# Nanobody variants against a bacterial haloacid dehalogenase-like hydrolase

The target is a bacterial haloacid dehalogenase-like hydrolase, or possibly one domain of it. The site combines a helical surface rich in aromatic side chains with neighbouring loops. All structures and outcomes here are computed, and none has been measured in an experiment.

Target sequence: MTTEEYDASVAEWVATAKHPRFNKLYSECVYQPMLEVLAYLRANGFKTFIVSGGGQDFMRVWAEEVYGIPPQQVVGTNSKTVFEIRDGKAVLVKTLDNLFIDDKGGKPVGIHRFIGRRPVMSFGNSDGDKAMLEYATVGNPLPSFGLIVHHTDAVREYAYDANPKSSGRLVDALADAPKRGWVVVDMAKEWNTVFKK

Starting nanobody: QVQLQESGGGLVQPGGSLRLSCAASGSDDTFFAMGWYRQAPGKQRELVAAIIGTRKTYYADSVKGRFTISRDNAKNTVYLQMNSLKPEDTAVYYCTARSPFSPGEYWGQGTQVTVSS

Predicted complex (target, then binder):
Amino acid sequence: MTTEEYDASVAEWVATAKHPRFNKLYSECVYQPMLEVLAYLRANGFKTFIVSGGGQDFMRVWAEEVYGIPPQQVVGTNSKTVFEIRDGKAVLVKTLDNLFIDDKGGKPVGIHRFIGRRPVMSFGNSDGDKAMLEYATVGNPLPSFGLIVHHTDAVREYAYDANPKSSGRLVDALADAPKRGWVVVDMAKEWNTVFKK
Amino acid sequence: QVQLQESGGGLVQPGGSLRLSCAASGSDDTFFAMGWYRQAPGKQRELVAAIIGTRKTYYADSVKGRFTISRDNAKNTVYLQMNSLKPEDTAVYYCTARSPFSPGEYWGQGTQVTVSS
Repeated sequence: MTTEEYDASVAEWVATAKHPRFNKLYSECVYQPMLEVLAYLRANGFKTFIVSGGGQDFMRVWAEEVYGIPPQQVVGTNSKTVFEIRDGKAVLVKTLDNLFIDDKGGKPVGIHRFIGRRPVMSFGNSDGDKAMLEYATVGNPLPSFGLIVHHTDAVREYAYDANPKSSGRLVDALADAPKRGWVVVDMAKEWNTVFKK
Repeated sequence: QVQLQESGGGLVQPGGSLRLSCAASGSDDTFFAMGWYRQAPGKQRELVAAIIGTRKTYYADSVKGRFTISRDNAKNTVYLQMNSLKPEDTAVYYCTARSPFSPGEYWGQGTQVTVSS
């Protein structure tokens, strides 16, 4: 399928699909405090990025509307594309092959490859984010900050550490947080609103 | 944690039909894409059919018009209706699913389909 056909399929899915547990659109299942942090950082001159194991082309369809992060500032797992002329139109065709997996150690690699700067702040919620937190904070010549969101509010969202019911495992990063100076945010105790209103 | 379980394989005569099912468990997420691959002995795995997003479908040329993919998102289940089966359709059929929020694909253990007289 072309990138335009893919984008249309994503837009339709995002507008209609609901999370089975929360009965909300997936676009409505974003963390309100994180939206507030992103807005604050941008107001203070920071550029904000998504670096995720999720599909890069998938997230680029909706990330600006939901997070205020434009598509050129979204890094994710991506596939090879091939240029073609179809019916007199220049198109890109998505292949089924992954070109780059943006997870774990791949996240610092993706940051360098697609952004080109070491970050000064990193926010994560799983062991897939540990290397990104390390890249932002370990040996950075600039002042830097790392934060872990710990999913502890089972009433408003999933609570998980070692045995997740969804994607996301948080064991190694949580154990290393004290020695790395990363701030751990306890969802159940510290957030007034979990999902966007 | 996500487990995909195929069913509905078996032995069938040429021209017959089978319906494969694949149920996903161990995830609360709705999958953006689900599909079927097959692998015949000594051959590479090939994509047979996929359903992407709400209703966009893909079929390999060798199965177009004979196979139909569908999904039931409430059950996290994908189906492959295989009609007018040919001996060259003989393979192990693997279910796949992809979450938009995590890397990689999940794979089932496979179900054997044998088309023989």

Numbering runs sequentially along each chain and follows no antibody scheme. Residues belong to the nanobody unless marked as the target's.

In the starting model, Phe32 of CDR1 lies against target Tyr6, Ser9, Val10, Trp13 and Phe58, while Phe101 of CDR3 meets target Trp13, Tyr26 and Phe58. Arg55 of CDR2 forms a salt bridge with target Glu12. Each variant is built on and compared with the current lead, initially the starting nanobody.

## CDR2 and the target's N-terminal helix

Asp29→Glu + Thr54→Pro gives a predicted gain. Asp29 hydrogen-bonds to target Ser166, whereas the longer Glu29 rests against target Tyr26. Pro54 keeps the threonine's contact with target Glu12 and adds target Trp13, whose indole is a suitable partner for a proline ring. Nearby, Ile52 gains contact with target Tyr6 and a backbone hydrogen bond to target Ser9, and Lys56 forms a salt bridge with target Glu5. CDR2 appears better seated, although either mutation could be responsible. Both are carried forward.

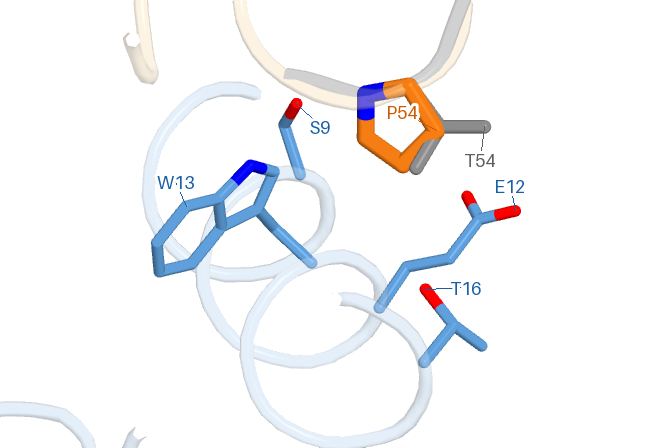
Thr54→Pro beside target Ser9, Glu12, Trp13 and Thr16, with the old side chain gray, the new one orange and target residues blue. Throughout, dashed lines are the polar contacts of just the one model drawn; a bond that most other predictions lack is treated as absent in the text.

For Lys56→Leu, the predicted effect is strongly positive. Lysine touches target Met1 and pairs with target Glu5; leucine gives up the salt bridge and fits against target Met1, Glu5 and Ser9. In CDR3, Arg98 gains a hydrogen bond to target Asn98, and Pro103 reaches target Ile101. Compact nonpolar packing probably serves this spot better than an ion pair, which carries a cost for shedding water. Leu56 joins the current lead.

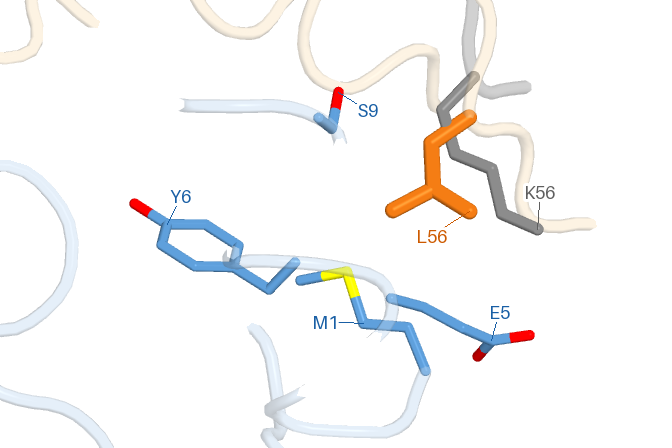
Lys56→Leu with target Met1, Glu5, Tyr6 and Ser9.

## The target's aromatic patch and Leu96

Ala50→Leu + Pro100→Trp is inferior by the score. Leu50 turns a marginal contact with target Leu96 into a firm one. Trp100 retains the proline's backbone hydrogen bond to target Gly55 and its contact with target Phe58, and adds target Trp62. However, Phe101 loses target Tyr26 and Phe58, and Arg98 loses its bond to target Asn98. The bulky indole may gain its own contact by displacing its neighbour. Neither mutation is kept.

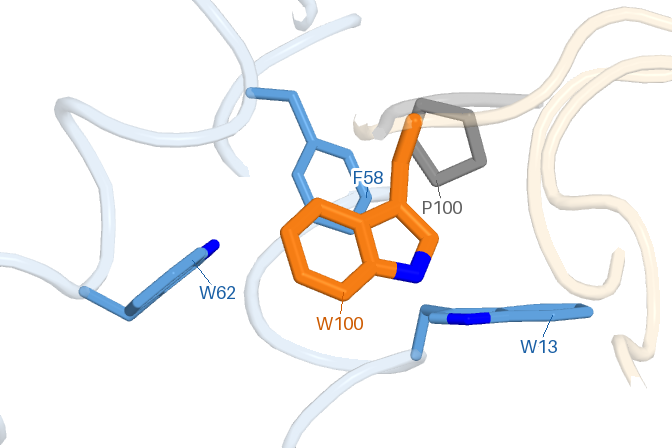
Pro100→Trp among target Trp13, Phe58 and Trp62.

With Thr30→Pro + Ala33→Val, the nanobody is more likely to bind, by the model. Thr30 offers a backbone hydrogen bond to target Tyr26, whereas Pro30 lies against the rings of target Trp13 and Tyr26. Ala33 has no steady partner, but Val33 reaches target Leu96, against which Arg98 now also packs. The added nonpolar contact seems to outweigh the lost hydrogen bonds, which include Asp28 to target Tyr158 and Arg98 to target Asn98. Both mutations enter the current lead, their separate contributions unknown.

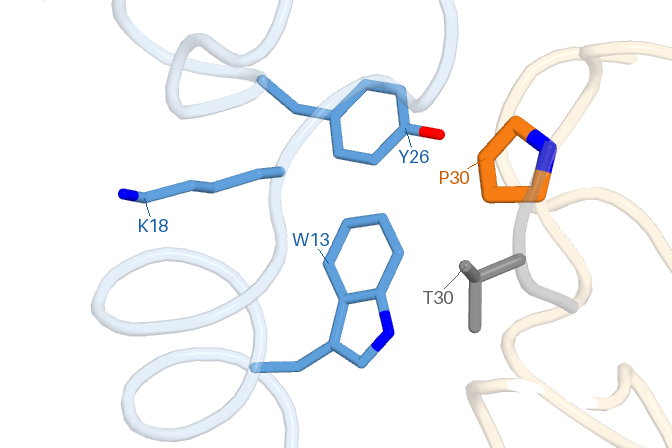
Thr30→Pro near target Trp13, Lys18 and Tyr26.

## CDR2 and CDR3 along the helix and loops

Leu56→Arg + Arg98→Tyr produces a large predicted loss and is discarded. Arg56 touches target Glu5 and hydrogen-bonds to target Ser9, but lacks the leucine's contact with target Met1. Arg98 both lies against target Leu96 and bonds to its backbone, while Tyr98 only grazes target Tyr6 and Gly55. Val33 also loses target Leu96, and Ile52 loses target Tyr6 and Ser9. Despite added contacts from Asp28 and Arg55, two parts of the interface appear to loosen together.

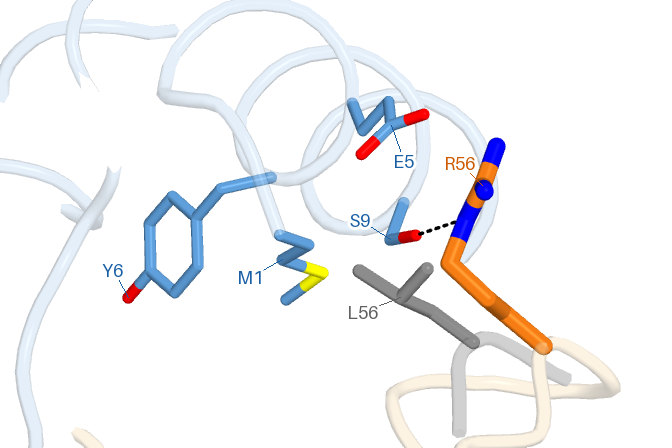
Leu56→Arg with target Met1, Glu5, Tyr6 and Ser9.

The predicted effect of Gly53→Ser + Pro103→Ala is negative, so the current lead stands. Ser53, like the glycine, only skims target Ser9 and Trp13. Ala103 keeps the proline's contacts with target Gly53 and Asp103 and adds a backbone hydrogen bond to the former, but no longer reaches target Ile101. Val33, Ile52 and Pro54 lose their links to target Leu96, Ser9 and Trp13, respectively. Reduced packing in CDR3 or a shift in CDR2 could account for the result.

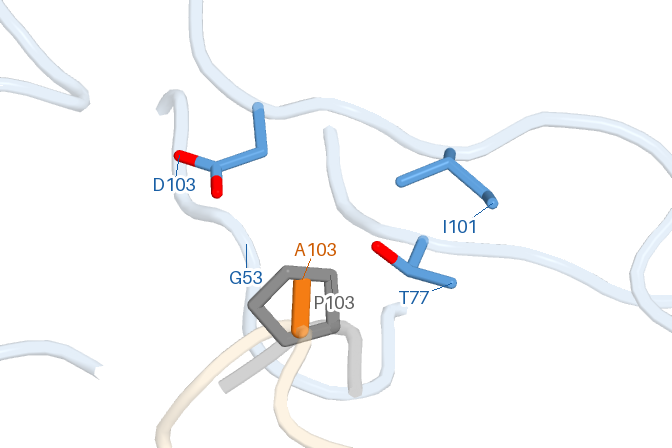
Pro103→Ala beside target Gly53, Thr77, Ile101 and Asp103.

## CDR1, the CDR2 turn and adjoining loops

Asp28→Thr + Pro30→Thr leaves the prediction essentially unchanged. Either residue at position 28 makes only glancing contact around target Pro20 and Arg21. Thr30 keeps target Trp13 but not Tyr26, and framework Leu47 loses target Leu96. Proline therefore seems dispensable at position 30, which hints that Val33 mattered in the earlier gain, although the change at position 28 prevents a clean comparison. The variant is not adopted.

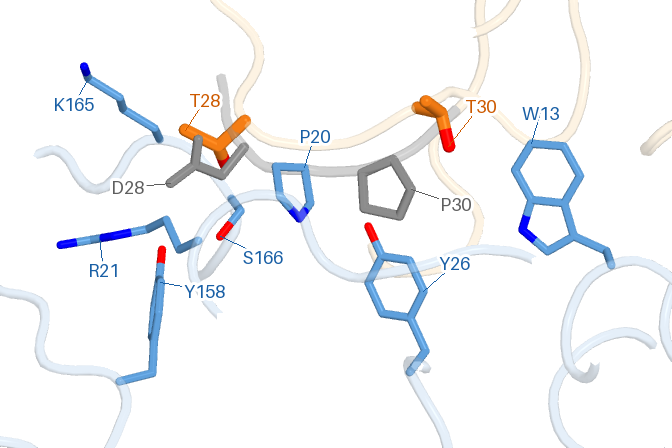
Asp28→Thr + Pro30→Thr with target residues including Trp13, Pro20, Arg21, Tyr26 and Tyr158.

Gly53→Ile makes the nanobody far less likely to bind, by the model. The glycine scarcely meets the helix, whereas isoleucine presses on target Trp13 and makes a backbone hydrogen bond to target Ser9. Its neighbours rearrange: Phe32 and Ile52 both lose target Ser9, and Pro54 exchanges target Trp13 for Ser9. Glycine probably provides the clearance or backbone shape that lets these residues settle, a reading consistent with the Ser53 variant. Gly53 stays.

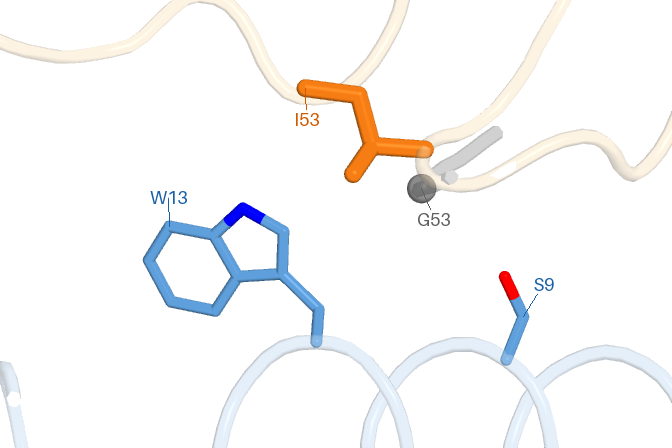
Gly53→Ile next to target Ser9 and Trp13.

Asp28→Arg + Ser102→Ala is about level with the current lead by the score. Arg28 makes fuller contact than aspartate, lying against target Tyr158 and Ser166, but brings its positive charge close to target Arg21. These effects may cancel. At position 102, serine and alanine both merely brush target Gly53 and Gly54. Neither mutation is carried forward.

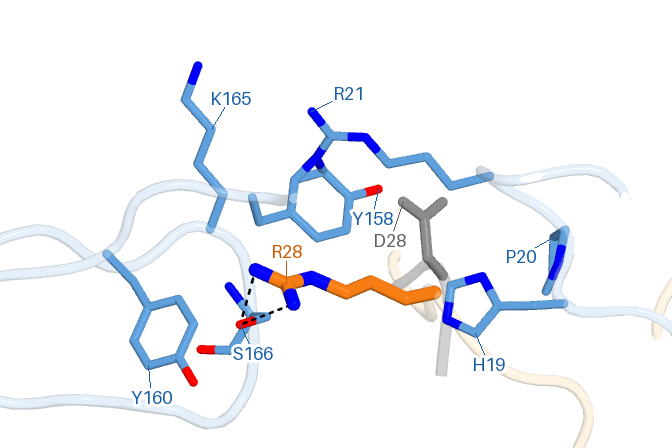
Asp28→Arg near target residues including Arg21, Tyr158 and Ser166.

## Side chains at the helix face and around it

A predicted loss follows from Ile52→Tyr + Pro103→Gly. Tyr52 preserves the isoleucine's contacts with target Met1, Tyr6 and Ser9 and extends to target Leu96, which Val33 loses. Gly103 forms a backbone hydrogen bond with target Gly53 but gives up all of the proline's packing. As with Ala103, the new bond may be a poor exchange for the ring, although Tyr52 could also crowd Val33. The current lead is retained.

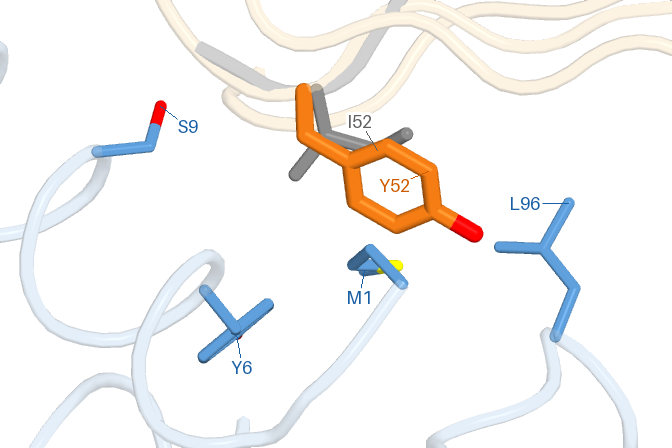
Ile52→Tyr with target Met1, Tyr6, Ser9 and Leu96.

By the score, Leu56→Phe is inferior, and leucine stays. Phenylalanine still meets target Met1 and Glu5 but loses target Ser9, while Pro103 parts from target Ile101. This single change suggests that hydrophobicity alone is insufficient at position 56: a branched aliphatic chain seems to fit the helix better than a flat ring.

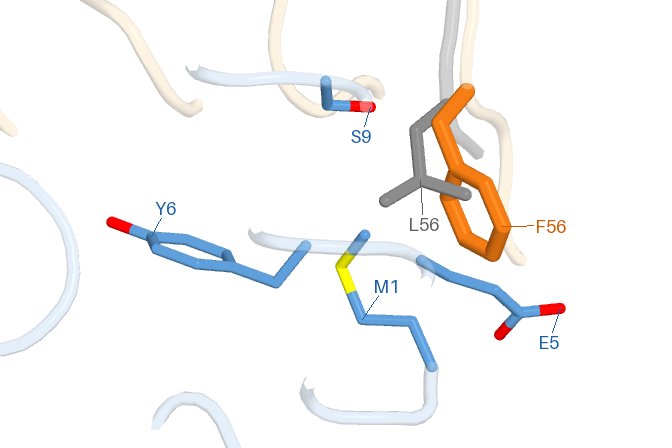
Leu56→Phe beside target Met1, Glu5, Tyr6 and Ser9.

Pro54→Leu + Arg98→Tyr has a negative predicted effect and is set aside. Leu54 touches target Glu12 and Trp13 just as proline does, so its contacts offer no explanation. Tyr98 hydrogen-bonds to the backbone of target Gly55, replacing the arginine's hold on target Leu96, and Pro103 loses target Ile101. Both Tyr98 variants lack that hold, which suggests it is useful, but neither isolates the mutation.

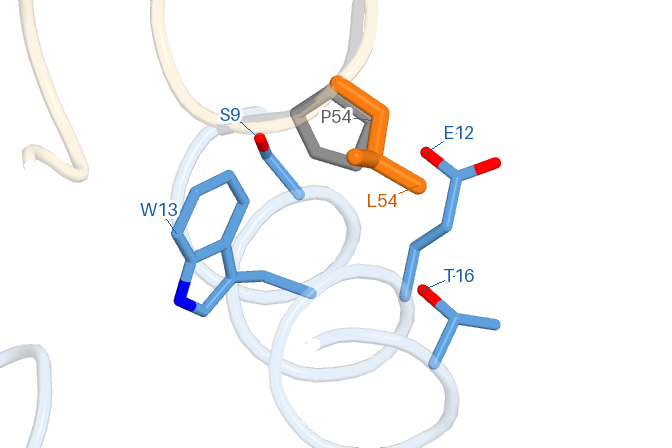
Pro54→Leu near target Ser9, Glu12, Trp13 and Thr16.

For Pro54→Gly + Leu56→Thr, the predicted loss is large. Gly54 has no steady contact where proline covers target Glu12 and Trp13. Thr56 keeps target Met1 and hydrogen-bonds to target Ser9, but drops target Glu5. The Ile52 bond to target Ser9 and the Pro103 contact with target Ile101 also disappear, although Asp28 regains its bond to target Tyr158. Smaller side chains and a more flexible loop plausibly weaken the fit to the helix. Neither mutation is kept.

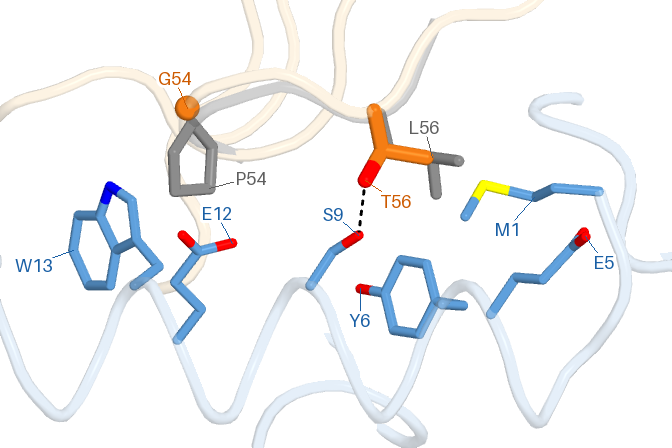
Pro54→Gly + Leu56→Thr along target Met1, Glu5, Tyr6, Ser9, Glu12 and Trp13.

The predicted effect of Gly26→Ala is roughly neutral. Gly26 lies barely within reach of target Lys165, and alanine has no steady partner, so this position probably contributes little. Leu47 again loses target Leu96 without evident cost. The current lead is unchanged.

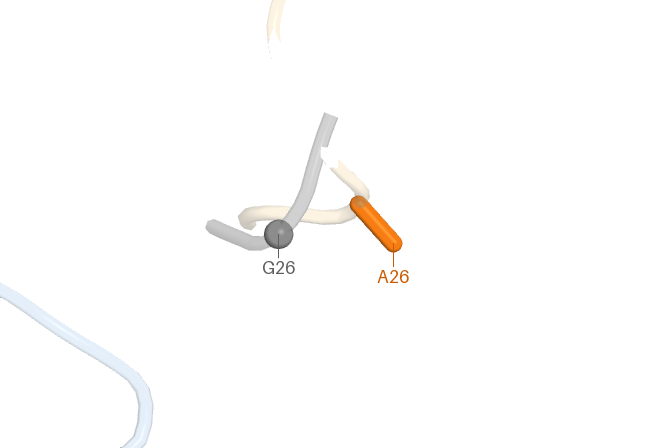
Gly26→Ala, with no target residue close enough to be drawn.

With Pro54→Asn + Leu56→Tyr, binding is much less likely, by the model. Asn54 keeps target Trp13 but loses target Glu12, and Tyr56, like Phe56, keeps target Met1 and Glu5 but loses target Ser9. The returning hydrogen bond from Asp28 to target Tyr158 does not compensate. Both replacements appear to cover the helix less well, though their shares of the loss cannot be separated. The variant is dropped.

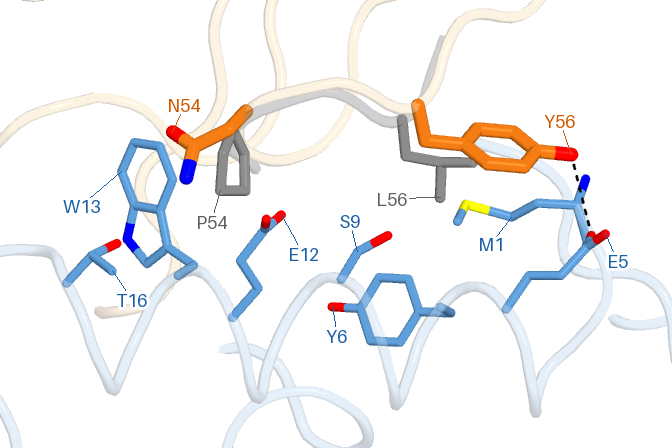
Pro54→Asn + Leu56→Tyr with target residues including Met1, Glu5, Ser9, Glu12 and Trp13.

## The complete interface

The best design overall carries Asp29→Glu + Thr30→Pro + Ala33→Val + Thr54→Pro + Lys56→Leu. It is far superior to the starting nanobody by the score, and its interface is predicted with moderate confidence.

Final nanobody: QVQLQESGGGLVQPGGSLRLSCAASGSDEPFFVMGWYRQAPGKQRELVAAIIGPRLTYYADSVKGRFTISRDNAKNTVYLQMNSLKPEDTAVYYCTARSPFSPGEYWGQGTQVTVSS

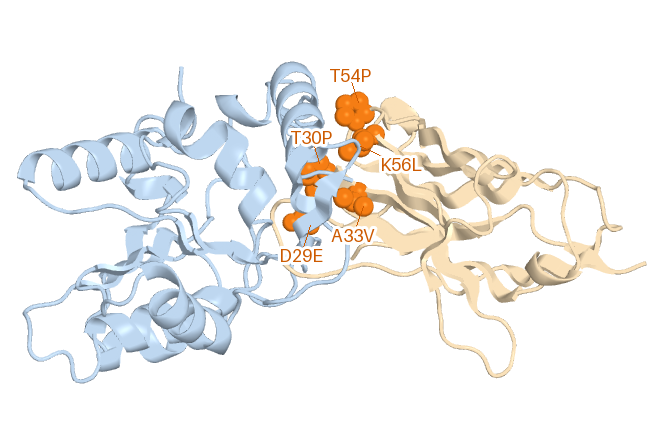
The final complex, with the target pale blue, the nanobody pale orange and side chains that differ from the start as orange spheres.

The predictions favor compact nonpolar side chains along the target's N-terminal helix. Leucine at position 56 has the clearest support, accompanied by Ile52, Pro54 and a glycine at position 53, while Arg55 pairs with target Glu12. Phe32 and Phe101 supply aromatic contacts around target Trp13 and Phe58, although neither is varied here. Evidence from paired mutations also favors Val33 and Arg98 at target Leu96, and prolines at positions 100 and 103. Positions 26, 28, 30 and 102 appear to tolerate the replacements tried.

The predictions disfavor bulk at position 53, lysine or phenylalanine at position 56, and probably other charged, polar or aromatic residues there. They also tend to disfavor larger side chains that gain contacts at their neighbours' expense, and hydrogen bonds obtained by giving up close packing.